Side-chain changes in a minibinder against a bacterial cupin

The target is a bacterial cupin, with this sequence: MKKITVKRLEDEELCKRGIFSWPIWEKEVSKFSWIYSEEEACYIVDGKATVTPLDGQHAISVSSGDYVVFPAGLECIWEIHEAIKKHFNFE

The starting design is an 88-residue minibinder: MEEEISEAEIEEIRRVLEEMAEEFERELKRLSKEKNPSRKEIRRAFNRLQHAMHAYLSANGYYGNEEAQAVFQAIQKRAYKRFVRLLQ

Computed backbone of the complex, before any changes:
Amino acid sequence: MKKITVKRLEDEELCKRGIFSWPIWEKEVSKFSWIYSEEEACYIVDGKATVTPLDGQHAISVSSGDYVVFPAGLECIWEIHEAIKKHFNFE
Amino acid sequence: MEEEISEAEIEEIRRVLEEMAEEFERELKRLSKEKNPSRKEIRRAFNRLQHAMHAYLSANGYYGNEEAQAVFQAIQKRAYKRFVRLLQ
């Protein structure tokens, strides 16, 4: 059950969840492996990336406006195509 | 085109990343002595290691180097196995 979910939330919902008060993470064009030790929710403010799970699931493209949830235990490759700025929160 | 790095540079990368892994291991040993070790603290320790190793490779321009990435990944996977075992 290590499924990445991607959706678009209405502005009202973003505000309700307090997403814009979550910590910010920024990363330039790069490629790196990552292991999610816990579930992470994030909102992509700017940028473009491809996240490829190592378990054979389809790669996911993420970009500005996407709300993304990475499941605990996910091992993946991040490939950042345009510098990313995102808000993130665990659980 | 990827930059080729010397065997001496690879060994330095390994030494630096292994030192970070040793700090992670010491942190986990400290946490495991607590009667009720915090799952959040254990998770944060692992994430701190991943961030530190990533920052080192980033700051030194080793992103595109396959050998550097292999060293990173080997340490990352070993640390993750330790993390998982501690939480079971």

Every structure and outcome described here is a computed prediction, and none rests on a binding measurement.

The first variant carries F72V, in the binder's third helix, and its predicted affinity rises over the starting design. Phenylalanine and valine alike only graze the target's S33. Elsewhere, binder R39 gains a salt bridge to target E38, R43 meets target F90, N47 trades its hydrogen bond to target S37 for contact with W34, and S58 loses a hydrogen bond to target K27. The local contacts do not explain the gain, though the shifts suggest that the binder settles a little differently. This variant becomes the template, the best design so far, on which further changes are made.

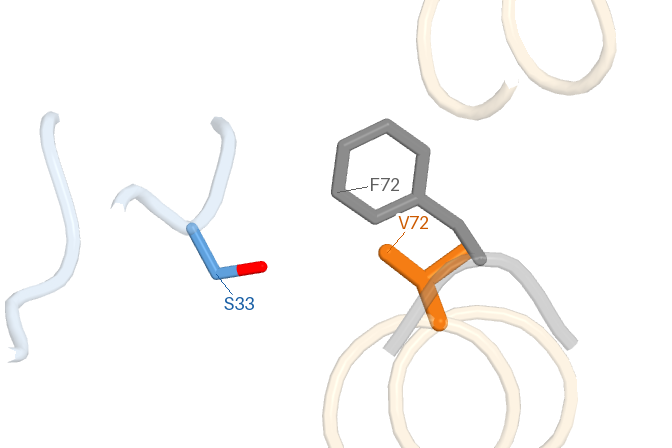
Binder change F72V beside target S33, with the old side chain in gray, the new one in orange and target residues in blue. Dashes in these pictures mark polar contacts in a single prediction; some don't hold up in repeat predictions, and the text doesn't count them.

H54N, in the second helix, is predicted to bind more tightly than the template. The histidine lies against target F32 and S33 and hydrogen-bonds to the S33 backbone. Asparagine keeps that bond and the F32 contact with less bulk, which may let the helix sit more comfortably against the strand. Binder Q50 gains contact with target I35, Q69 gains a hydrogen bond to the backbone of target K31, and Q73 takes over from Q76 in bonding to S33. N54 joins V72 in the template.

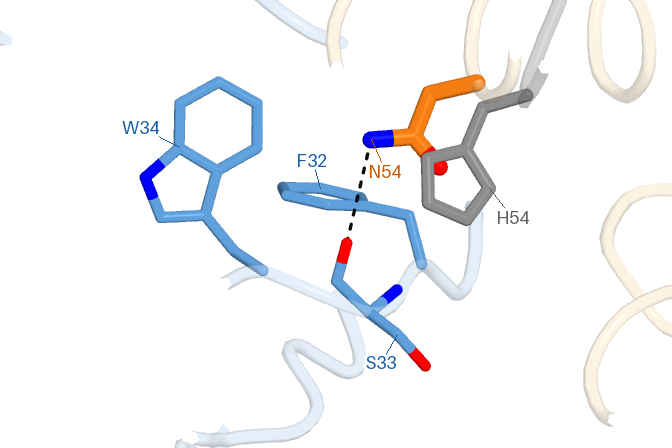
H54N with target F32, S33 and W34.

With Q50N and H51A together in the second helix, predicted affinity falls sharply. In the template, both residues rest against target W34, and Q50 also touches I35 and hydrogen-bonds to its backbone. The variant has no reliable docked position, so its contacts cannot be read. A shorter amide may miss the backbone, and alanine offers tryptophan far less surface than histidine does, but the two effects cannot be separated. Neither change is kept.

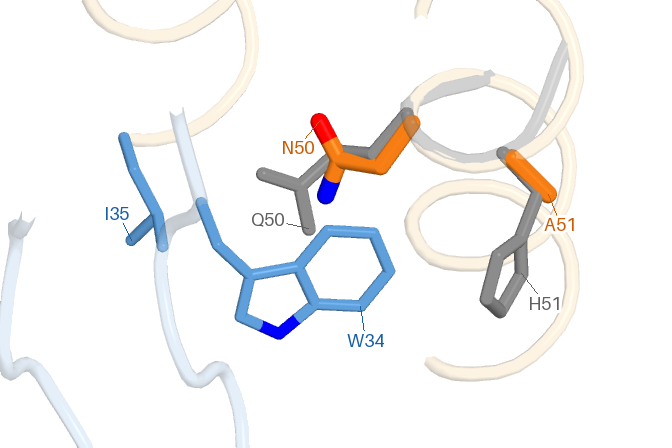
Q50N and H51A near target W34 and I35, with the variant laid onto the template's pose.

N54Q is predicted to be very harmful. Glutamine still hydrogen-bonds to the backbone of target S33, but it loses the contact that asparagine makes with F32. The amide is the same and the chain is one carbon longer, so the likely problem is fitting the extra length this close to the strand. The template keeps N54.

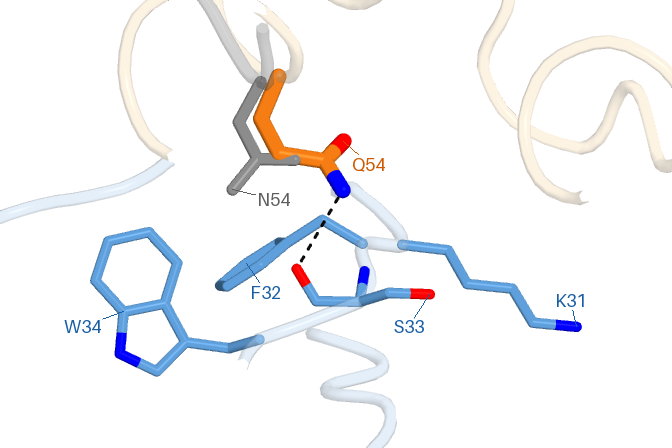
N54Q beside the target stretch from K31 to W34.

The K77M variant, changed in the third helix, is predicted to bind much more weakly. The lysine only brushes target I35 and E75 in this template, yet with methionine the binder cannot be placed with confidence. Such light contacts hardly account for so large a loss. One plausible reason is that a positive charge near the acidic E75 helps even without close pairing, and methionine offers similar length with no charge. K77 stays.

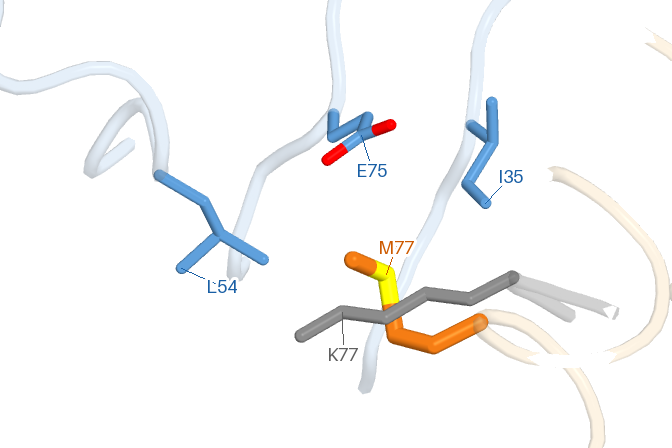
K77M with target I35, L54 and E75.

Q73I, also in the third helix, is predicted to be helpful. The glutamine's hydrogen bond to target S33 gives way to nonpolar contact between isoleucine and the same serine. Binder Q76 regains its hydrogen bond to S33, while Q69 loses its bond to the backbone of target K31. It appears that a compact hydrophobic group covers this part of the strand well, with a neighbor available to satisfy the serine. I73 enters the template.

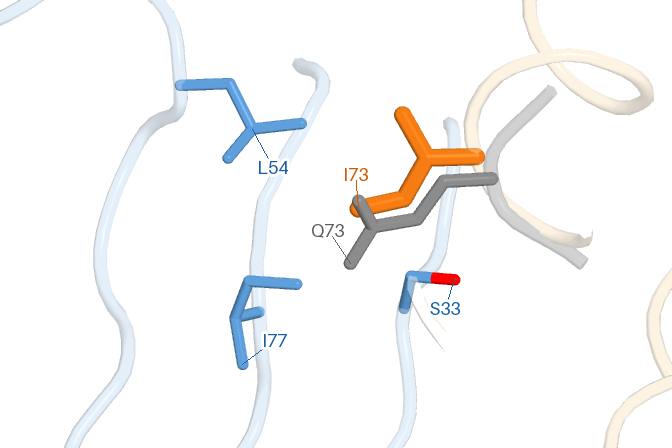
Q73I with target S33, L54 and I77.

Q50K makes predicted affinity fall steeply. The glutamine contacts target W34 and I35 and hydrogen-bonds to the I35 backbone, whereas the lysine variant yields no trustworthy complex. An amide can both donate and accept hydrogen bonds. Lysine can only donate, and it probably brings too much length and an unwelcome charge to this largely nonpolar patch. The change is dropped.

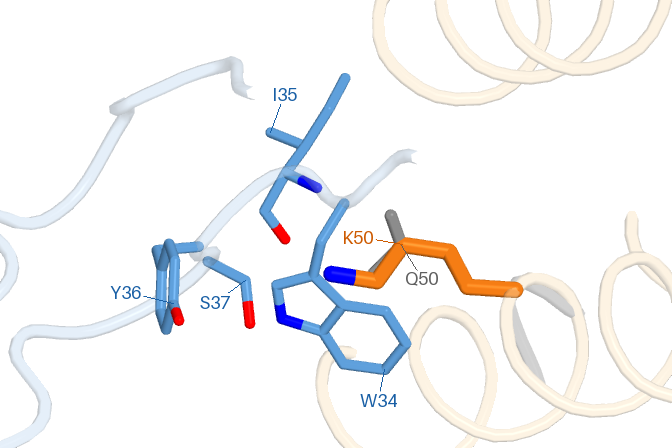
Q50K near target W34, I35, Y36 and S37, with the variant superimposed on the template's pose.

Q50A is likewise predicted to be very harmful, and again the binder finds no dependable position. Alanine adds neither charge nor bulk, so those cannot be the whole story at this position. It can make no side-chain bond to the backbone of target I35 and has little reach toward W34. Taken together, the variants suggest that the length and amide of glutamine anchor the interface, and Q50 is retained.

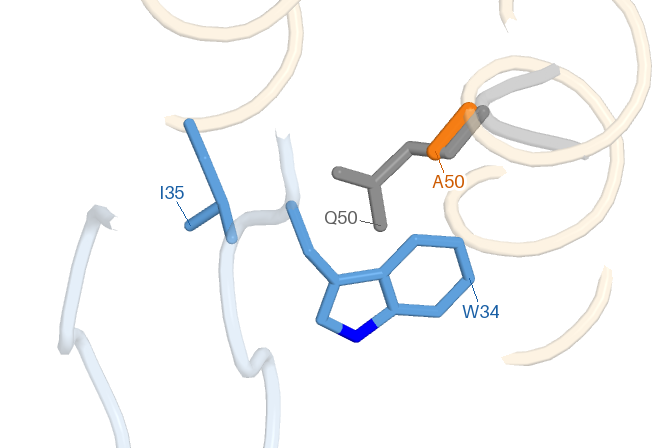
Q50A near target W34 and I35, with the variant placed on the template's pose.

The N47P variant is predicted to bind more weakly. Proline touches target W34 just as asparagine does, but binder R43 and F46 both lose contact with target S37, and Q76 loses its hydrogen bond to the S33 backbone. Proline lacks the backbone NH that a helix needs, so a distortion of the second helix could explain these losses. N47 remains.

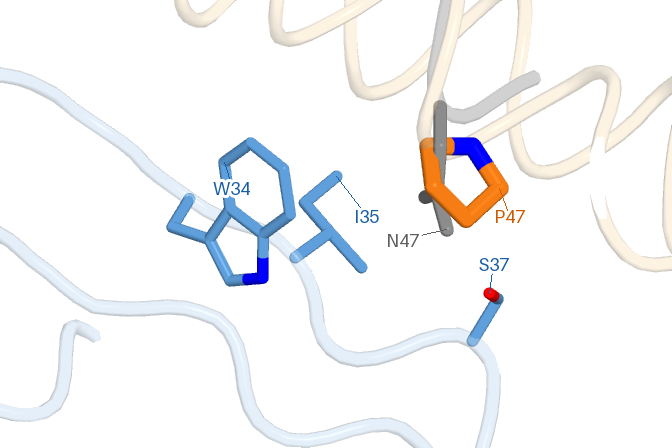
N47P with target W34, I35 and S37.

Predicted affinity also falls with K77F. In the current template, the lysine lies against target E75 and forms a salt bridge with it. Phenylalanine preserves the contact but cannot pair with the carboxylate. Since both uncharged replacements do worse than lysine, the charge is probably what matters, and the template keeps it.

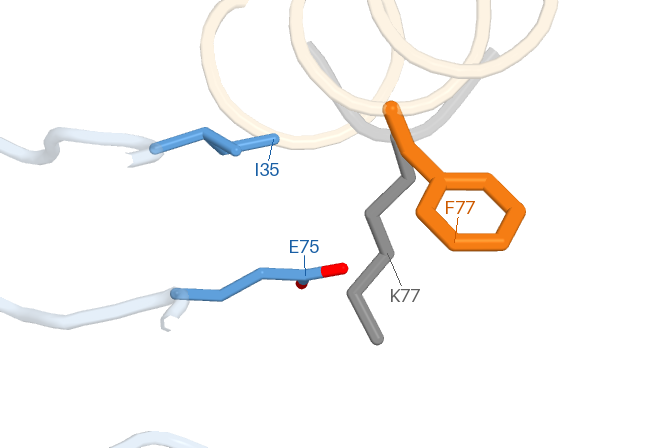
K77F with target I35 and E75.

Combining N54A in the second helix with F83M in the third is predicted to tighten binding. Alanine stays against target F32 while giving up the hydrogen bond to the S33 backbone, and methionine takes over the phenylalanine's contact with target S37. Binder Q69 moves its hydrogen bond from S33 to the K31 backbone, R43 loses its salt bridge to target E38, and Y80 loses contact with target G73. These contacts offer no clear reason for the gain, and neither change can be credited alone. The result does show that the backbone bond from position 54 is dispensable in this pairing. Both changes go into the template.

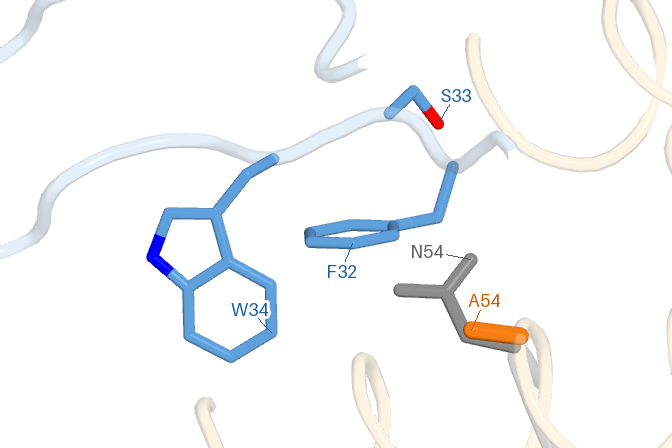
N54A with target F32, S33 and W34.

Y80Q with M83I, both in the third helix, is predicted to bind far more weakly. In the template, Y80 covers target I35 and S37, and M83 also meets S37. The variant cannot be docked convincingly. Losing the broad aromatic face over I35 may be responsible, or a branched isoleucine may fit less well than a flexible methionine, but the pair does not reveal which. Both are discarded.

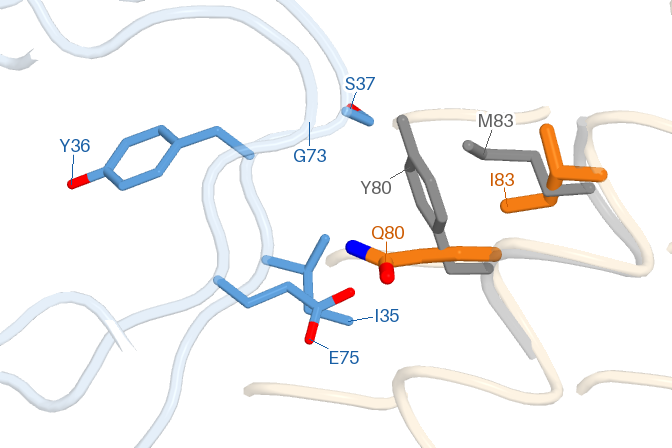
Y80Q and M83I near target I35, S37, G73 and E75, with the variant overlaid on the template's pose.

A70L leaves predicted affinity essentially unchanged. Although this position is in the third helix, neither alanine nor leucine makes a lasting contact with the target, so the added hydrophobic surface apparently has nothing to engage there. The template stays as it is.

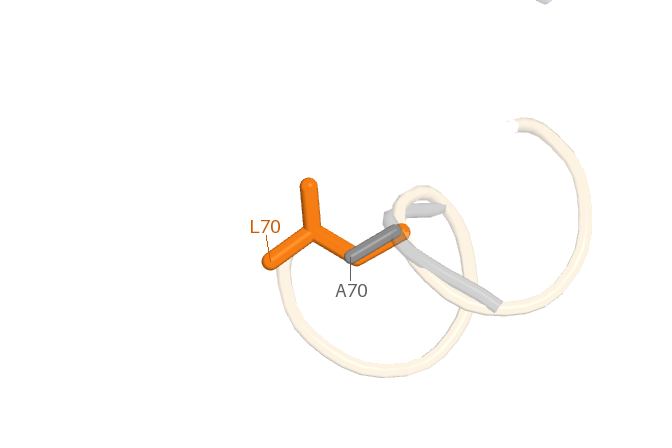
A70L, with no target residue close enough to be drawn.

Y63T, in a binder loop, together with Q76A in the third helix is predicted to be harmless, though no improvement. The tyrosine lies against target S30 and K31, whereas threonine only skims K31. Alanine at 76 keeps contact with target I35 but gives up the glutamine's contact and hydrogen bonding with S33. Binder Q69 also loses its bond to the K31 backbone, and Y80 shifts from target S37 to G73. These interactions seem to add little on balance, and the pair is not adopted.

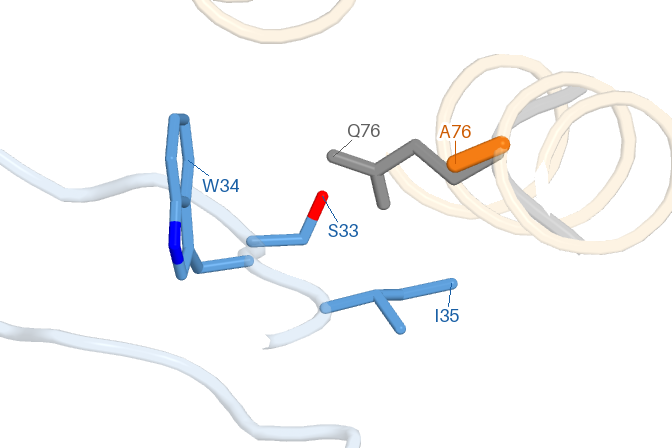
Q76A, from the variant that also carries Y63T, with target S33, W34 and I35.

On its own, Q76A is also predicted to be neutral. The hydrogen bonds to the side chain and backbone of target S33 disappear, while the I35 contact persists. Such bonds may do little more than repay the cost of taking polar groups out of water. The contrast with Q50A is instructive, since similar-looking backbone bonds can come from residues of very different importance. The template retains Q76.

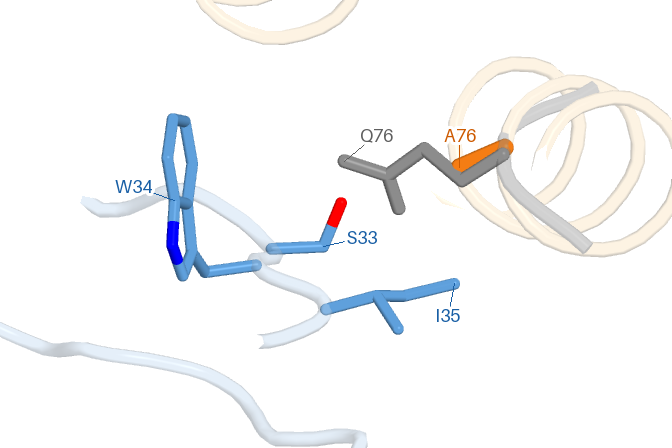
Q76A alone, with target S33, W34 and I35.

With Y63V, predicted affinity holds about level. Valine maintains contact with target K31 but not S30, and binder Q69 loses its hydrogen bond to the K31 backbone. As the threonine variant also suggests, this loop position does not seem to need an aromatic ring. With nothing gained, Y63 stays.

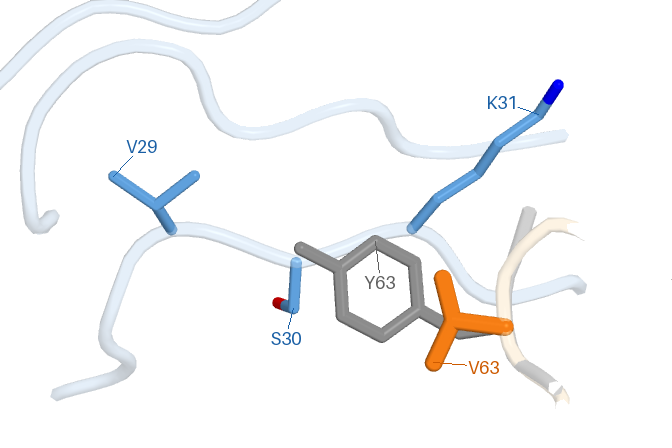
Y63V with target V29, S30 and K31.

Q76S paired with M83K is predicted to be very harmful. Serine, like alanine, keeps the contact with target I35 and loses the bonds to S33. Lysine still touches target S37, while binder R43 loses S37 and gains contact with target F90. Because alanine is tolerated at 76, suspicion falls on the new charge at 83. However, serine also favors helices less than alanine does, and neither change is tested alone. The pair is not carried forward.

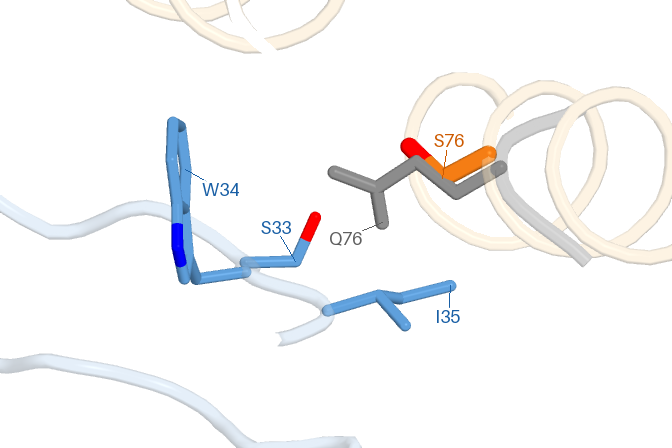
Q76S, from the variant that also carries M83K, with target S33, W34 and I35.

The best design overall is the template made by N54A and F83M, which differs from the start by H54A, F72V, Q73I and F83M. It is predicted to bind much more tightly than the starting design, with a confidently modelled interface, and its sequence is: MEEEISEAEIEEIRRVLEEMAEEFERELKRLSKEKNPSRKEIRRAFNRLQHAMAAYLSANGYYGNEEAQAVVIAIQKRAYKRMVRLLQ

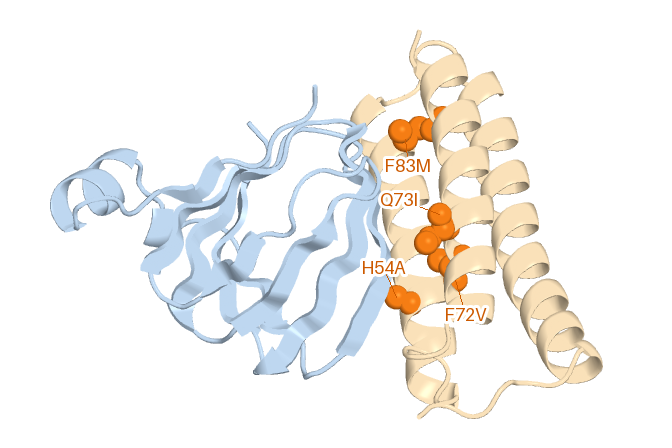
The final complex, with the target in pale blue, the binder in pale orange and the side chains that differ from the start as orange spheres.

On this target, the predictions favor two helices laid along the stretch from S30 to E38. The clearest requirements are glutamine at binder position 50, reaching target W34 and the I35 backbone, and lysine at 77, facing target E75. They also favor a small residue at 54 against target F32, isoleucine at 73 over target S33, and valine over phenylalanine at 72. Binder H51 against W34, Y80 over I35 and S37, and M83 at S37 are worth preserving, though the evidence comes only from paired changes. Binder positions 63, 70 and 76 tolerate the replacements tried, apart from the unresolved serine at 76, but gain nothing from them. The predictions argue against replacing Q50, removing the charge at 77, putting glutamine at 54 or proline at 47 and, less certainly, placing lysine at 83.